The target was the substrate-binding subunit of an HI0074 family nucleotidyltransferase from Moorella stamsii: MKRLWRSPFPSSCATIQRFEYTFELAWKLFRKVARIEGLEVNSPRQAIRAAYDAGLLEDIDLWFELLEDRNRTSHTYDESTANQVFESAGRLPAALRSAIKIIRHNYLR

The starting design was a 77-residue minibinder: MSLKERVYREIEAFAGGNEIMAEALKSEYEDAEREEGEDDAAFFIFNLMGLLKSDDVNDLRRAYDKAEDLIRESRAQ

Here is the predicted structure of the unmutated complex.
Amino acid sequence: MKRLWRSPFPSSCATIQRFEYTFELAWKLFRKVARIEGLEVNSPRQAIRAAYDAGLLEDIDLWFELLEDRNRTSHTYDESTANQVFESAGRLPAALRSAIKIIRHNYLR
Amino acid sequence: MSLKERVYREIEAFAGGNEIMAEALKSEYEDAEREEGEDDAAFFIFNLMGLLKSDDVNDLRRAYDKAEDLIRESRAQ
């Protein structure tokens, strides 16, 4: 079931929307790779764990923090919550790019 | 067609009319381009989309090969 709640603030909305979609794409990517390797993965937490166990993630604690912040985007925001998500939004893109580079090396070579 | 135009075209095709997903992916490309350069950003975005569409190990390899081909085609103009 797809969650559609969004921030009412225009600049916050764009940043949070990006974080939500990028995180969703990231955990589904990890799920896809895990399933190709024969693992059953049915949640974002399981996908992150499987990716870490496969050596795809350098910092599993960062990814669990990103998951917690993604879960927060499903609630009504106050300024403090929005600032926490903004900080996470700054860290997600580089972490995802690193994971994709590792996947590339594992399969392209 | 420029590499950026090709990236945006592939993003729109992947998103299938989901404007919010398309905008998110374009933003990720633009940040990656600023931080790592045009080729690495295109690799990131093409590989992300290709891996998400893959069903087995051979599909993963084909997705990476396609990303390299798209970048090479844009450079060979």

The site lay on the target's helices. Leu25, Leu29, Leu96, Ile100 and Ile103 offered a nonpolar surface, with Tyr21 and Thr22 toward one end and Ile36, Tyr107 and Leu108 toward the other. Arg18, Lys32, Arg97, Lys101 and Arg104 added positive charge. All structures and binding outcomes here were computed by a model, not measured. Each mutant was made by editing the best binder so far, the incumbent, and compared with it.

The predicted effect of Phe44→Tyr with Arg61→Val was strongly detrimental. Phe44 had rested against the target's Leu96, Arg97 and Ile100, while Arg61 only grazed its Tyr107. A hydroxyl may have been awkward in that largely nonpolar patch, but no reliable pose emerged to show it.

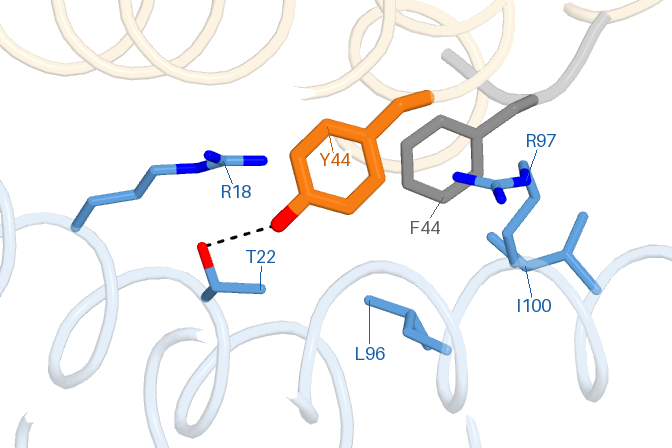
Phe44→Tyr is shown near the target's Leu96, Arg97 and Ile100, with the old side chain gray, the new one orange and target residues blue. Each close-up shows one of several predicted models, with close polar atoms joined by dashes; the text follows the consensus of the predictions, so the two can differ.

With Asp31→Leu, Phe44→Leu and Leu52→Phe, the binder was expected to fall far short of the incumbent. Leucine could not keep Asp31's salt bridge to the target's Arg18, and phenylalanine added bulk where Leu52 had met the target's Leu25, Lys28 and Leu29. The mutant's placement was uncertain.

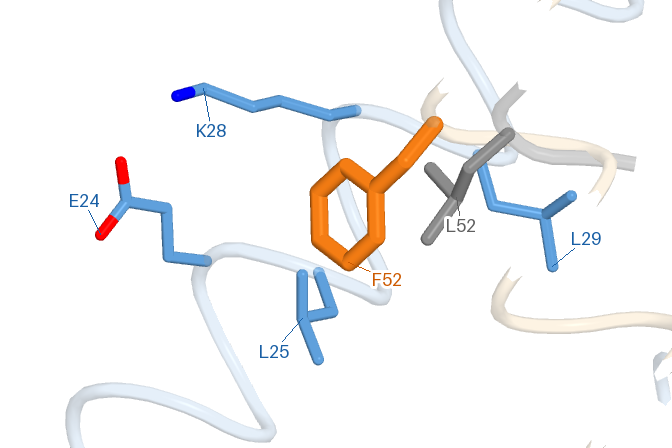
Leu52→Phe is overlaid on the earlier pose, beside the target's Leu25, Lys28 and Leu29.

For Ala24→Phe, Leu51→Asn and Asp55→Tyr, computed affinity was much lower. The old residues had touched the target's Arg18, Leu29 and Lys32, respectively. No dependable complex formed, and added bulk, a polar group in a greasy contact or the lost salt bridge to Lys32 could each have contributed.

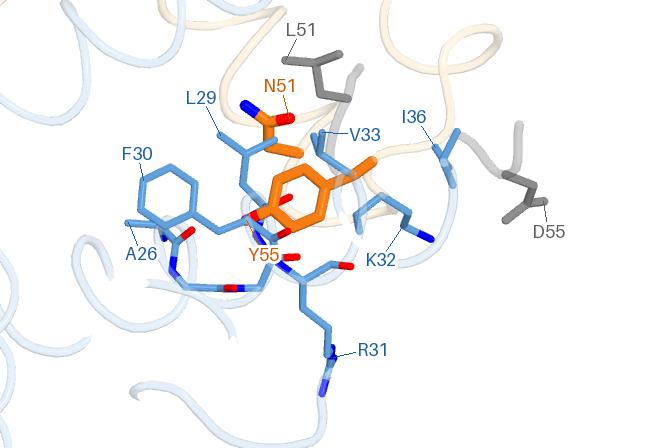
Asp55→Tyr and Leu51→Asn are overlaid on the earlier pose, near the target's Leu29 and Lys32.

The effect of Phe44→Ile alone on modelled binding was severely unfavorable, and the pose became unreliable. Isoleucine is nonpolar too, so shape probably mattered: a shorter side chain, branched near the backbone, may not have spanned the target's Leu96, Arg97 and Ile100.

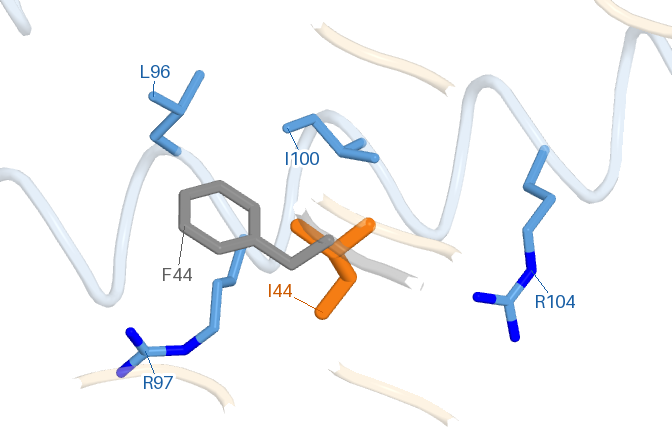
Phe44→Ile is shown with the target's Leu96, Arg97, Ile100 and Arg104.

Given Met21→Leu, Phe44→Val and Ser54→Asp, the binder was predicted to underperform the incumbent badly, with no settled pose. Met21 had lain against the target's Tyr21, and Ser54 had made a backbone hydrogen bond with its Lys32. Valine plausibly shared isoleucine's problem, though it was not tested alone.

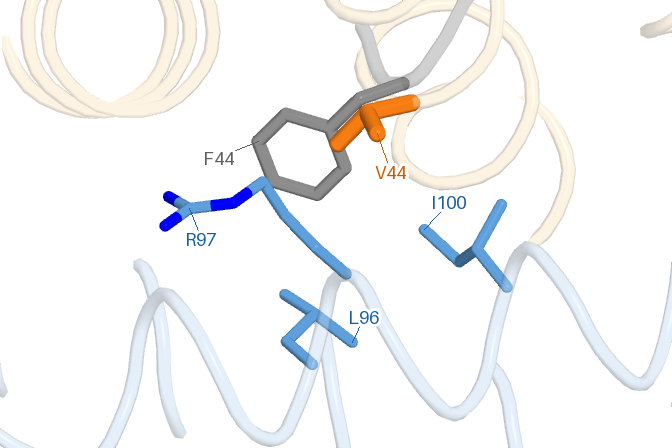
Phe44→Val is overlaid on the earlier pose, by the target's Leu96, Arg97 and Ile100.

The mutant carrying Phe44→Met, Asp56→Met and Leu60→Ala had far lower predicted affinity. Asp56 had scarcely reached the target's Ile36, whereas Leu60 had covered both Ile36 and Tyr107. Lacking a trustworthy structure, the result could not be assigned to one edit.

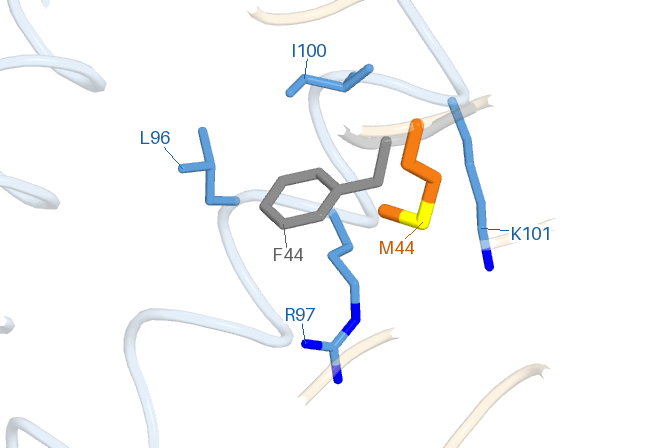
Phe44→Met is overlaid on the earlier pose, by the target's Leu96, Arg97 and Ile100.

The predicted effect of Leu51→Ile was strongly favorable, and this mutant became the incumbent. Isoleucine kept the contact with the target's Leu29, and the binder's Leu48 newly reached the target's Leu96. Moving a branch may have seated the helix better, although the contacts changed little for so large a gain.

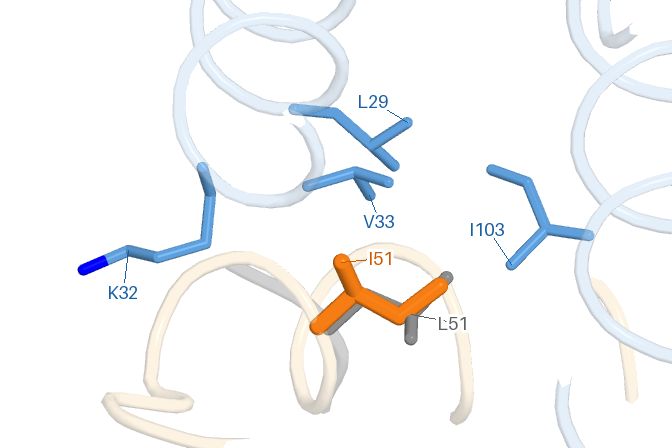
Leu51→Ile is shown among the target's Leu29, Lys32, Val33 and Ile103.

With Asn18→Pro, Glu28→Lys and Val57→Ile, the binder was expected to trail far behind, and it could not be placed reliably. Asn18 had brushed the target's Tyr21, and Val57 had met its Ile36. Glu28 had paired with the target's Arg18 and hydrogen-bonded to its Thr22, so lysine may have introduced repulsion.

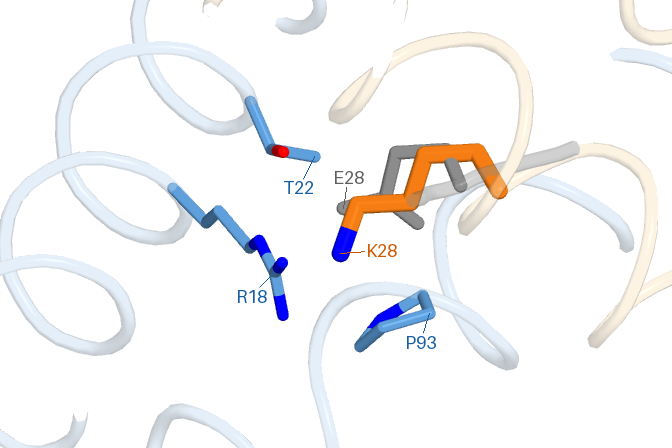
Glu28→Lys is shown with the target's Arg18, Thr22 and Pro93.

For Ala24→Pro, Glu36→Pro and Glu68→Asp, modelled affinity was much lower, with no credible pose. Two prolines probably disrupted the binder's second helix. One also removed salt bridges to the target's Arg97 and Lys101, while Asp68 shortened the acid that had reached its Arg104.

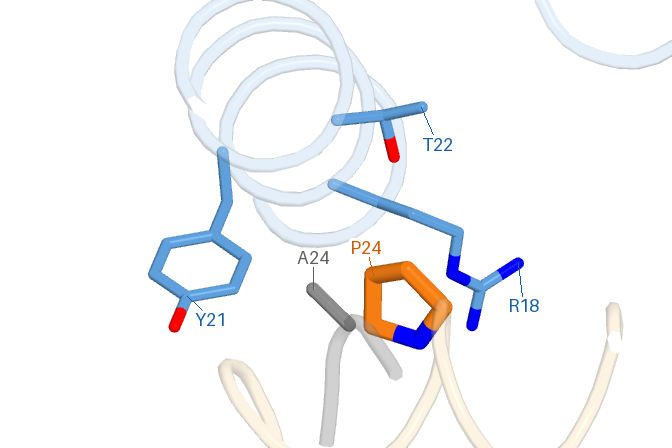
Ala24→Pro is shown with the target's Arg18, Tyr21 and Thr22.

The computed effect of Glu28→Asn, Phe43→Leu and Tyr64→Ala was favorable, and all three were carried forward. Asn28 kept the hydrogen bond to the target's Thr22, but both salt bridges to its Arg18 vanished. Leu43 and Ala64 largely withdrew from the target's Arg104, which the binder's Asn47 now touched, and Ala64 retained the target's Leu108. These mostly lost contacts did not explain the gain.

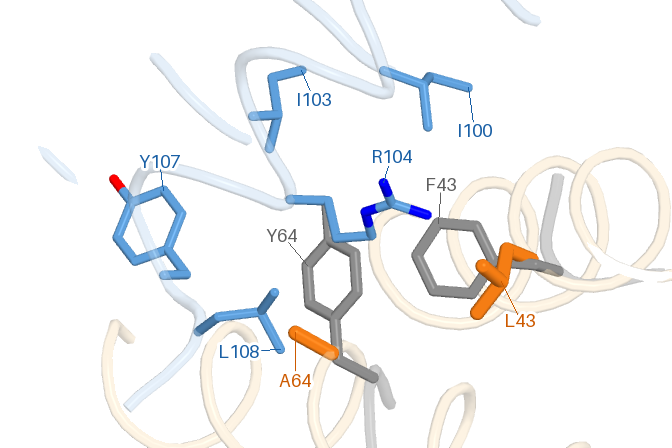
Tyr64→Ala and Phe43→Leu are shown near the target's Ile103, Arg104 and Leu108.

Once Phe44→Tyr and Leu60→Asp were included, the binder was predicted to do far worse than the incumbent. Tyr44 kept phenylalanine's partners, but Asp60 only skimmed the target's Ile36 and Leu108, and the binder's Asp55 lost its salt bridge to the target's Lys32. Placing either a hydroxyl or a charge against nonpolar surface could have been costly.

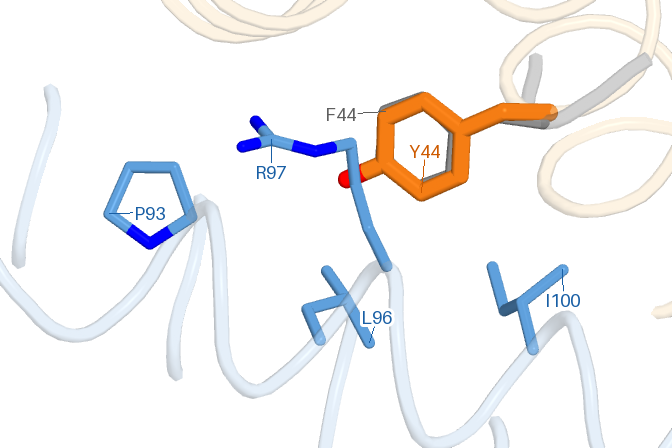
Phe44→Tyr is shown with the target's Pro93, Leu96, Arg97 and Ile100.

The Ile51→Pro, Asp56→Lys and Glu68→Met mutant had lower expected affinity. Pro51 kept the target's Leu29 but lost its Ile103, and may have strained the binder's helix. Lys56 gained a backbone hydrogen bond with the target's Lys32, while Asp55's salt bridge to it disappeared. Met68 made no lasting contact.

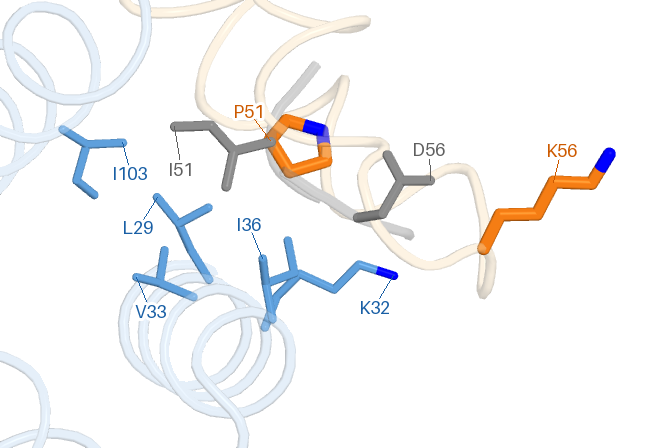
Ile51→Pro and Asp56→Lys are shown near the target's Leu29, Lys32, Ile36 and Ile103.

The predicted effect of Ile20→Gly with Leu60→Ala was beneficial, making this the new incumbent. Gly20 nearly let go of the target's Tyr21, and Ala60 left its Ile36 and Tyr107. Meanwhile, the binder's Asn18 and Ala24 settled against Tyr21, and its Met21 reached the target's Leu25. Trimming may have let the neighbors approach more closely, though neither edit was isolated.

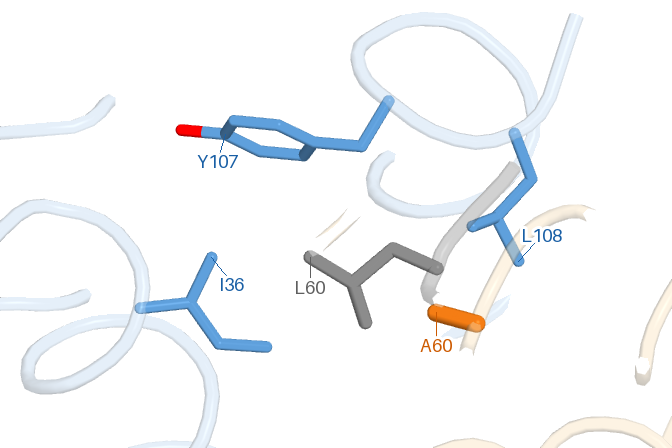
Leu60→Ala is shown with the target's Ile36, Tyr107 and Leu108.

With Ala24→Leu, Phe44→Leu and Asp56→Ser, the binder was expected to lag well behind the incumbent. Leu24 touched more of the target, but the binder's Asn18 and Met21 lost the target's Tyr21, suggesting that the bulk pushed them away. Leu44 traded the target's Leu96 for its Lys101, and Ser56 remained peripheral.

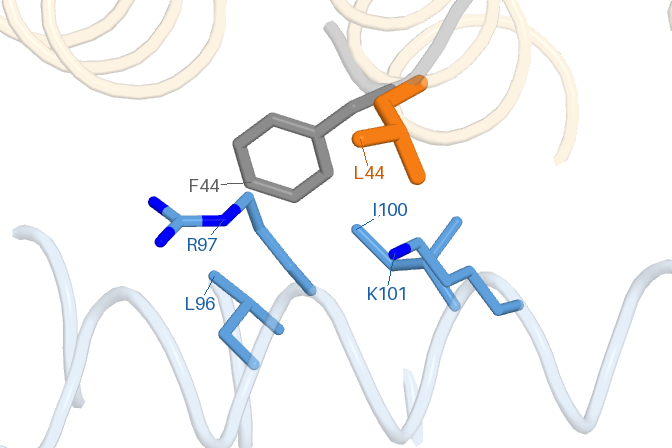
Phe44→Leu is shown with the target's Leu96, Arg97, Ile100 and Lys101.

For Asn28→Phe, Ser54→His and Ala60→Asn, computed affinity was far lower. Phe28 exchanged the hydrogen bond to the target's Thr22 for contact with its Leu25, Leu96 and Ile100. The binder's Phe44 and Leu48 lost Leu96 and Ile100, respectively, as though crowded out. His54 lost the backbone bond to the target's Lys32, and Asn60 found no steady partner.

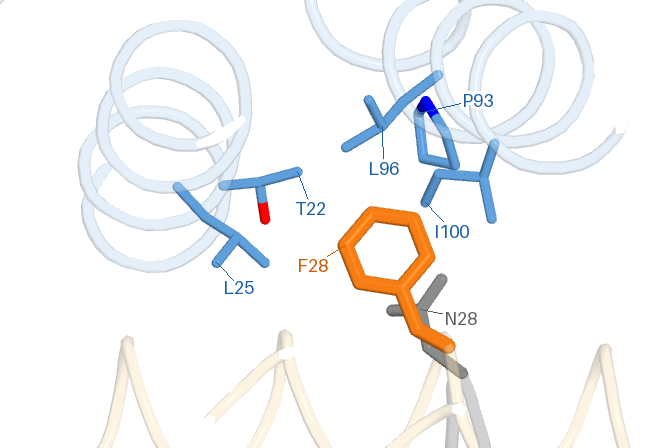
Asn28→Phe is shown near the target's Thr22, Leu25, Leu96 and Ile100, with the old binder overlaid on the new pose.

The modelled effect of Glu35→Lys, Leu48→Arg and Leu52→Ile was very damaging. The binder adopted a different pose, in which none of the three held a contact. Lysine reversed the charge that had paired with the target's Arg97, and arginine replaced a leucine lying against its Leu29 and Ile100. Either could have dislodged the binder.

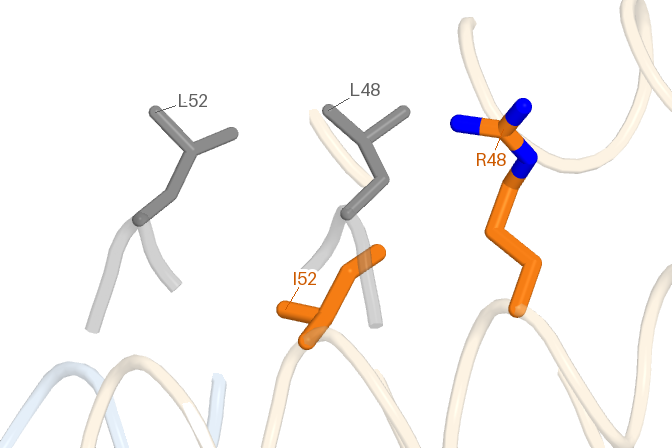
Leu48→Arg and Leu52→Ile are shown with the old binder overlaid on the new pose, and no target residue close enough to draw.

With Phe44→Met alone, the binder was predicted to track the incumbent closely, and the edit was not kept. Methionine held the target's Arg97 and Ile100 but lost its Leu96, and the binder's Glu35 lost its salt bridge. New contacts from the binder's Leu43 and Asn47 may have compensated. An unbranched, flexible side chain apparently could replace the ring, at least in this background.

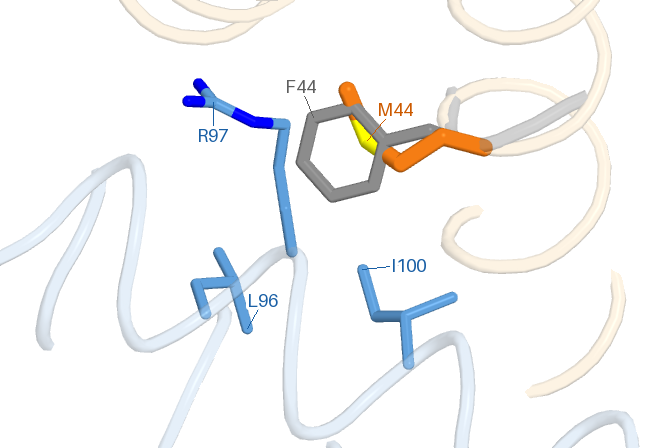
Phe44→Met is shown with the target's Leu96, Arg97 and Ile100.

The Ser54→Gly, Ala60→Val and Ala64→Lys mutant had lower predicted affinity. Gly54 preserved the backbone bond, Val60 met the target's Ile36 and Leu108, and Lys64 reached its Arg109. However, the binder's Arg61 lost its hydrogen bond to the backbone of the target's Tyr107, and Glu68 lost the target's Arg104. Larger side chains may have displaced these polar links.

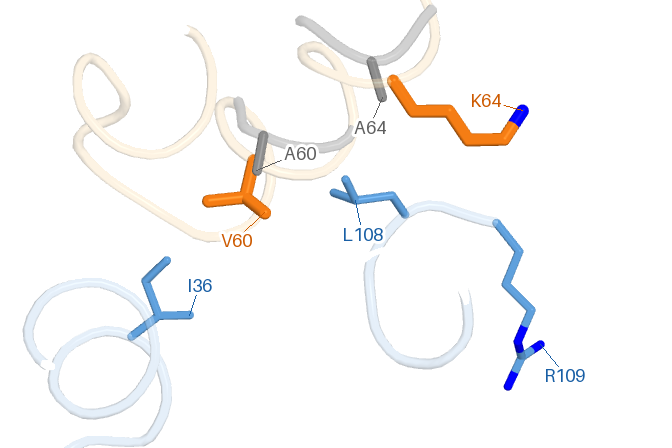
Ala64→Lys and Ala60→Val are shown with the target's Ile36, Leu108 and Arg109.

The computed effect of Leu43→Trp with Arg61→Phe was detrimental. Trp43 spread over the target's Ile100, Lys101 and Arg104. Phe61 lay against its Tyr107 and Leu108 but could not replace arginine's hydrogen bond, a loss that perhaps outweighed the added packing.

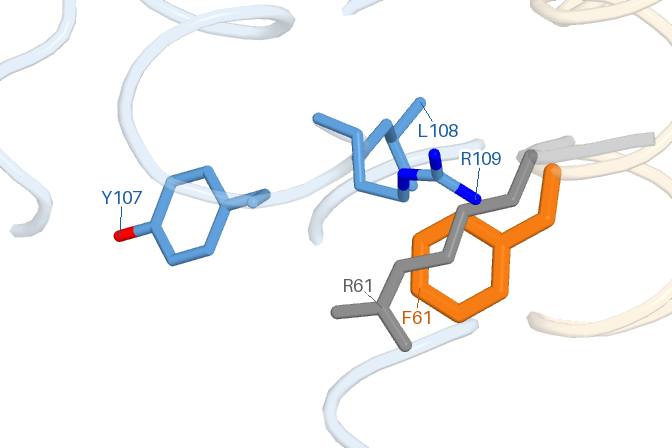
Arg61→Phe is shown with the target's Tyr107, Leu108 and Arg109.

The best design overall carried Ile20→Gly, Glu28→Asn, Phe43→Leu, Leu51→Ile, Leu60→Ala and Tyr64→Ala. It had a confidently modelled interface and was predicted to bind far better than the start: MSLKERVYREIEAFAGGNEGMAEALKSNYEDAEREEGEDDAALFIFNLMGILKSDDVNDARRAADKAEDLIRESRAQ

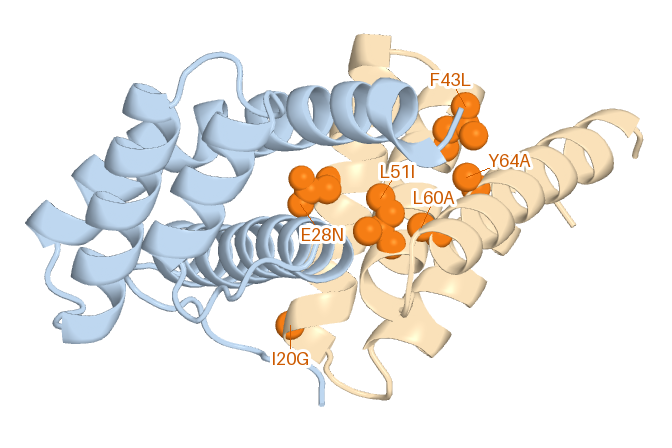
The final complex is shown with the target pale blue, the binder pale orange and side chains that differ from the start as orange spheres.

The predictions favored a well-fitted nonpolar center. Binder position 44 suited phenylalanine against the target's Leu96, Arg97 and Ile100, with methionine tolerated in a later design. Leu48, Ile51 and Leu52 gathered around the target's Leu29, and isoleucine at 51 was the only gain traced to a single edit. Small residues at binder positions 20, 24, 60 and 64 accompanied the best result, as did leucine at 43.

Around that center, the favored design set Glu35, Glu36 and Glu68 against the target's Arg97, Lys101 and Arg104. The binder's Asn18, Asn28, Ser54 and Arg61 hydrogen-bonded to the target's Tyr21, Thr22, Lys32 and Tyr107, respectively, the last two through backbone atoms. The predictions disfavored isoleucine at 44 and, on the weaker evidence of combined edits, helical prolines, positive charge at 28, 35 or 48, and bulk at 24 or 28, where extra contacts coincided with neighbors losing theirs.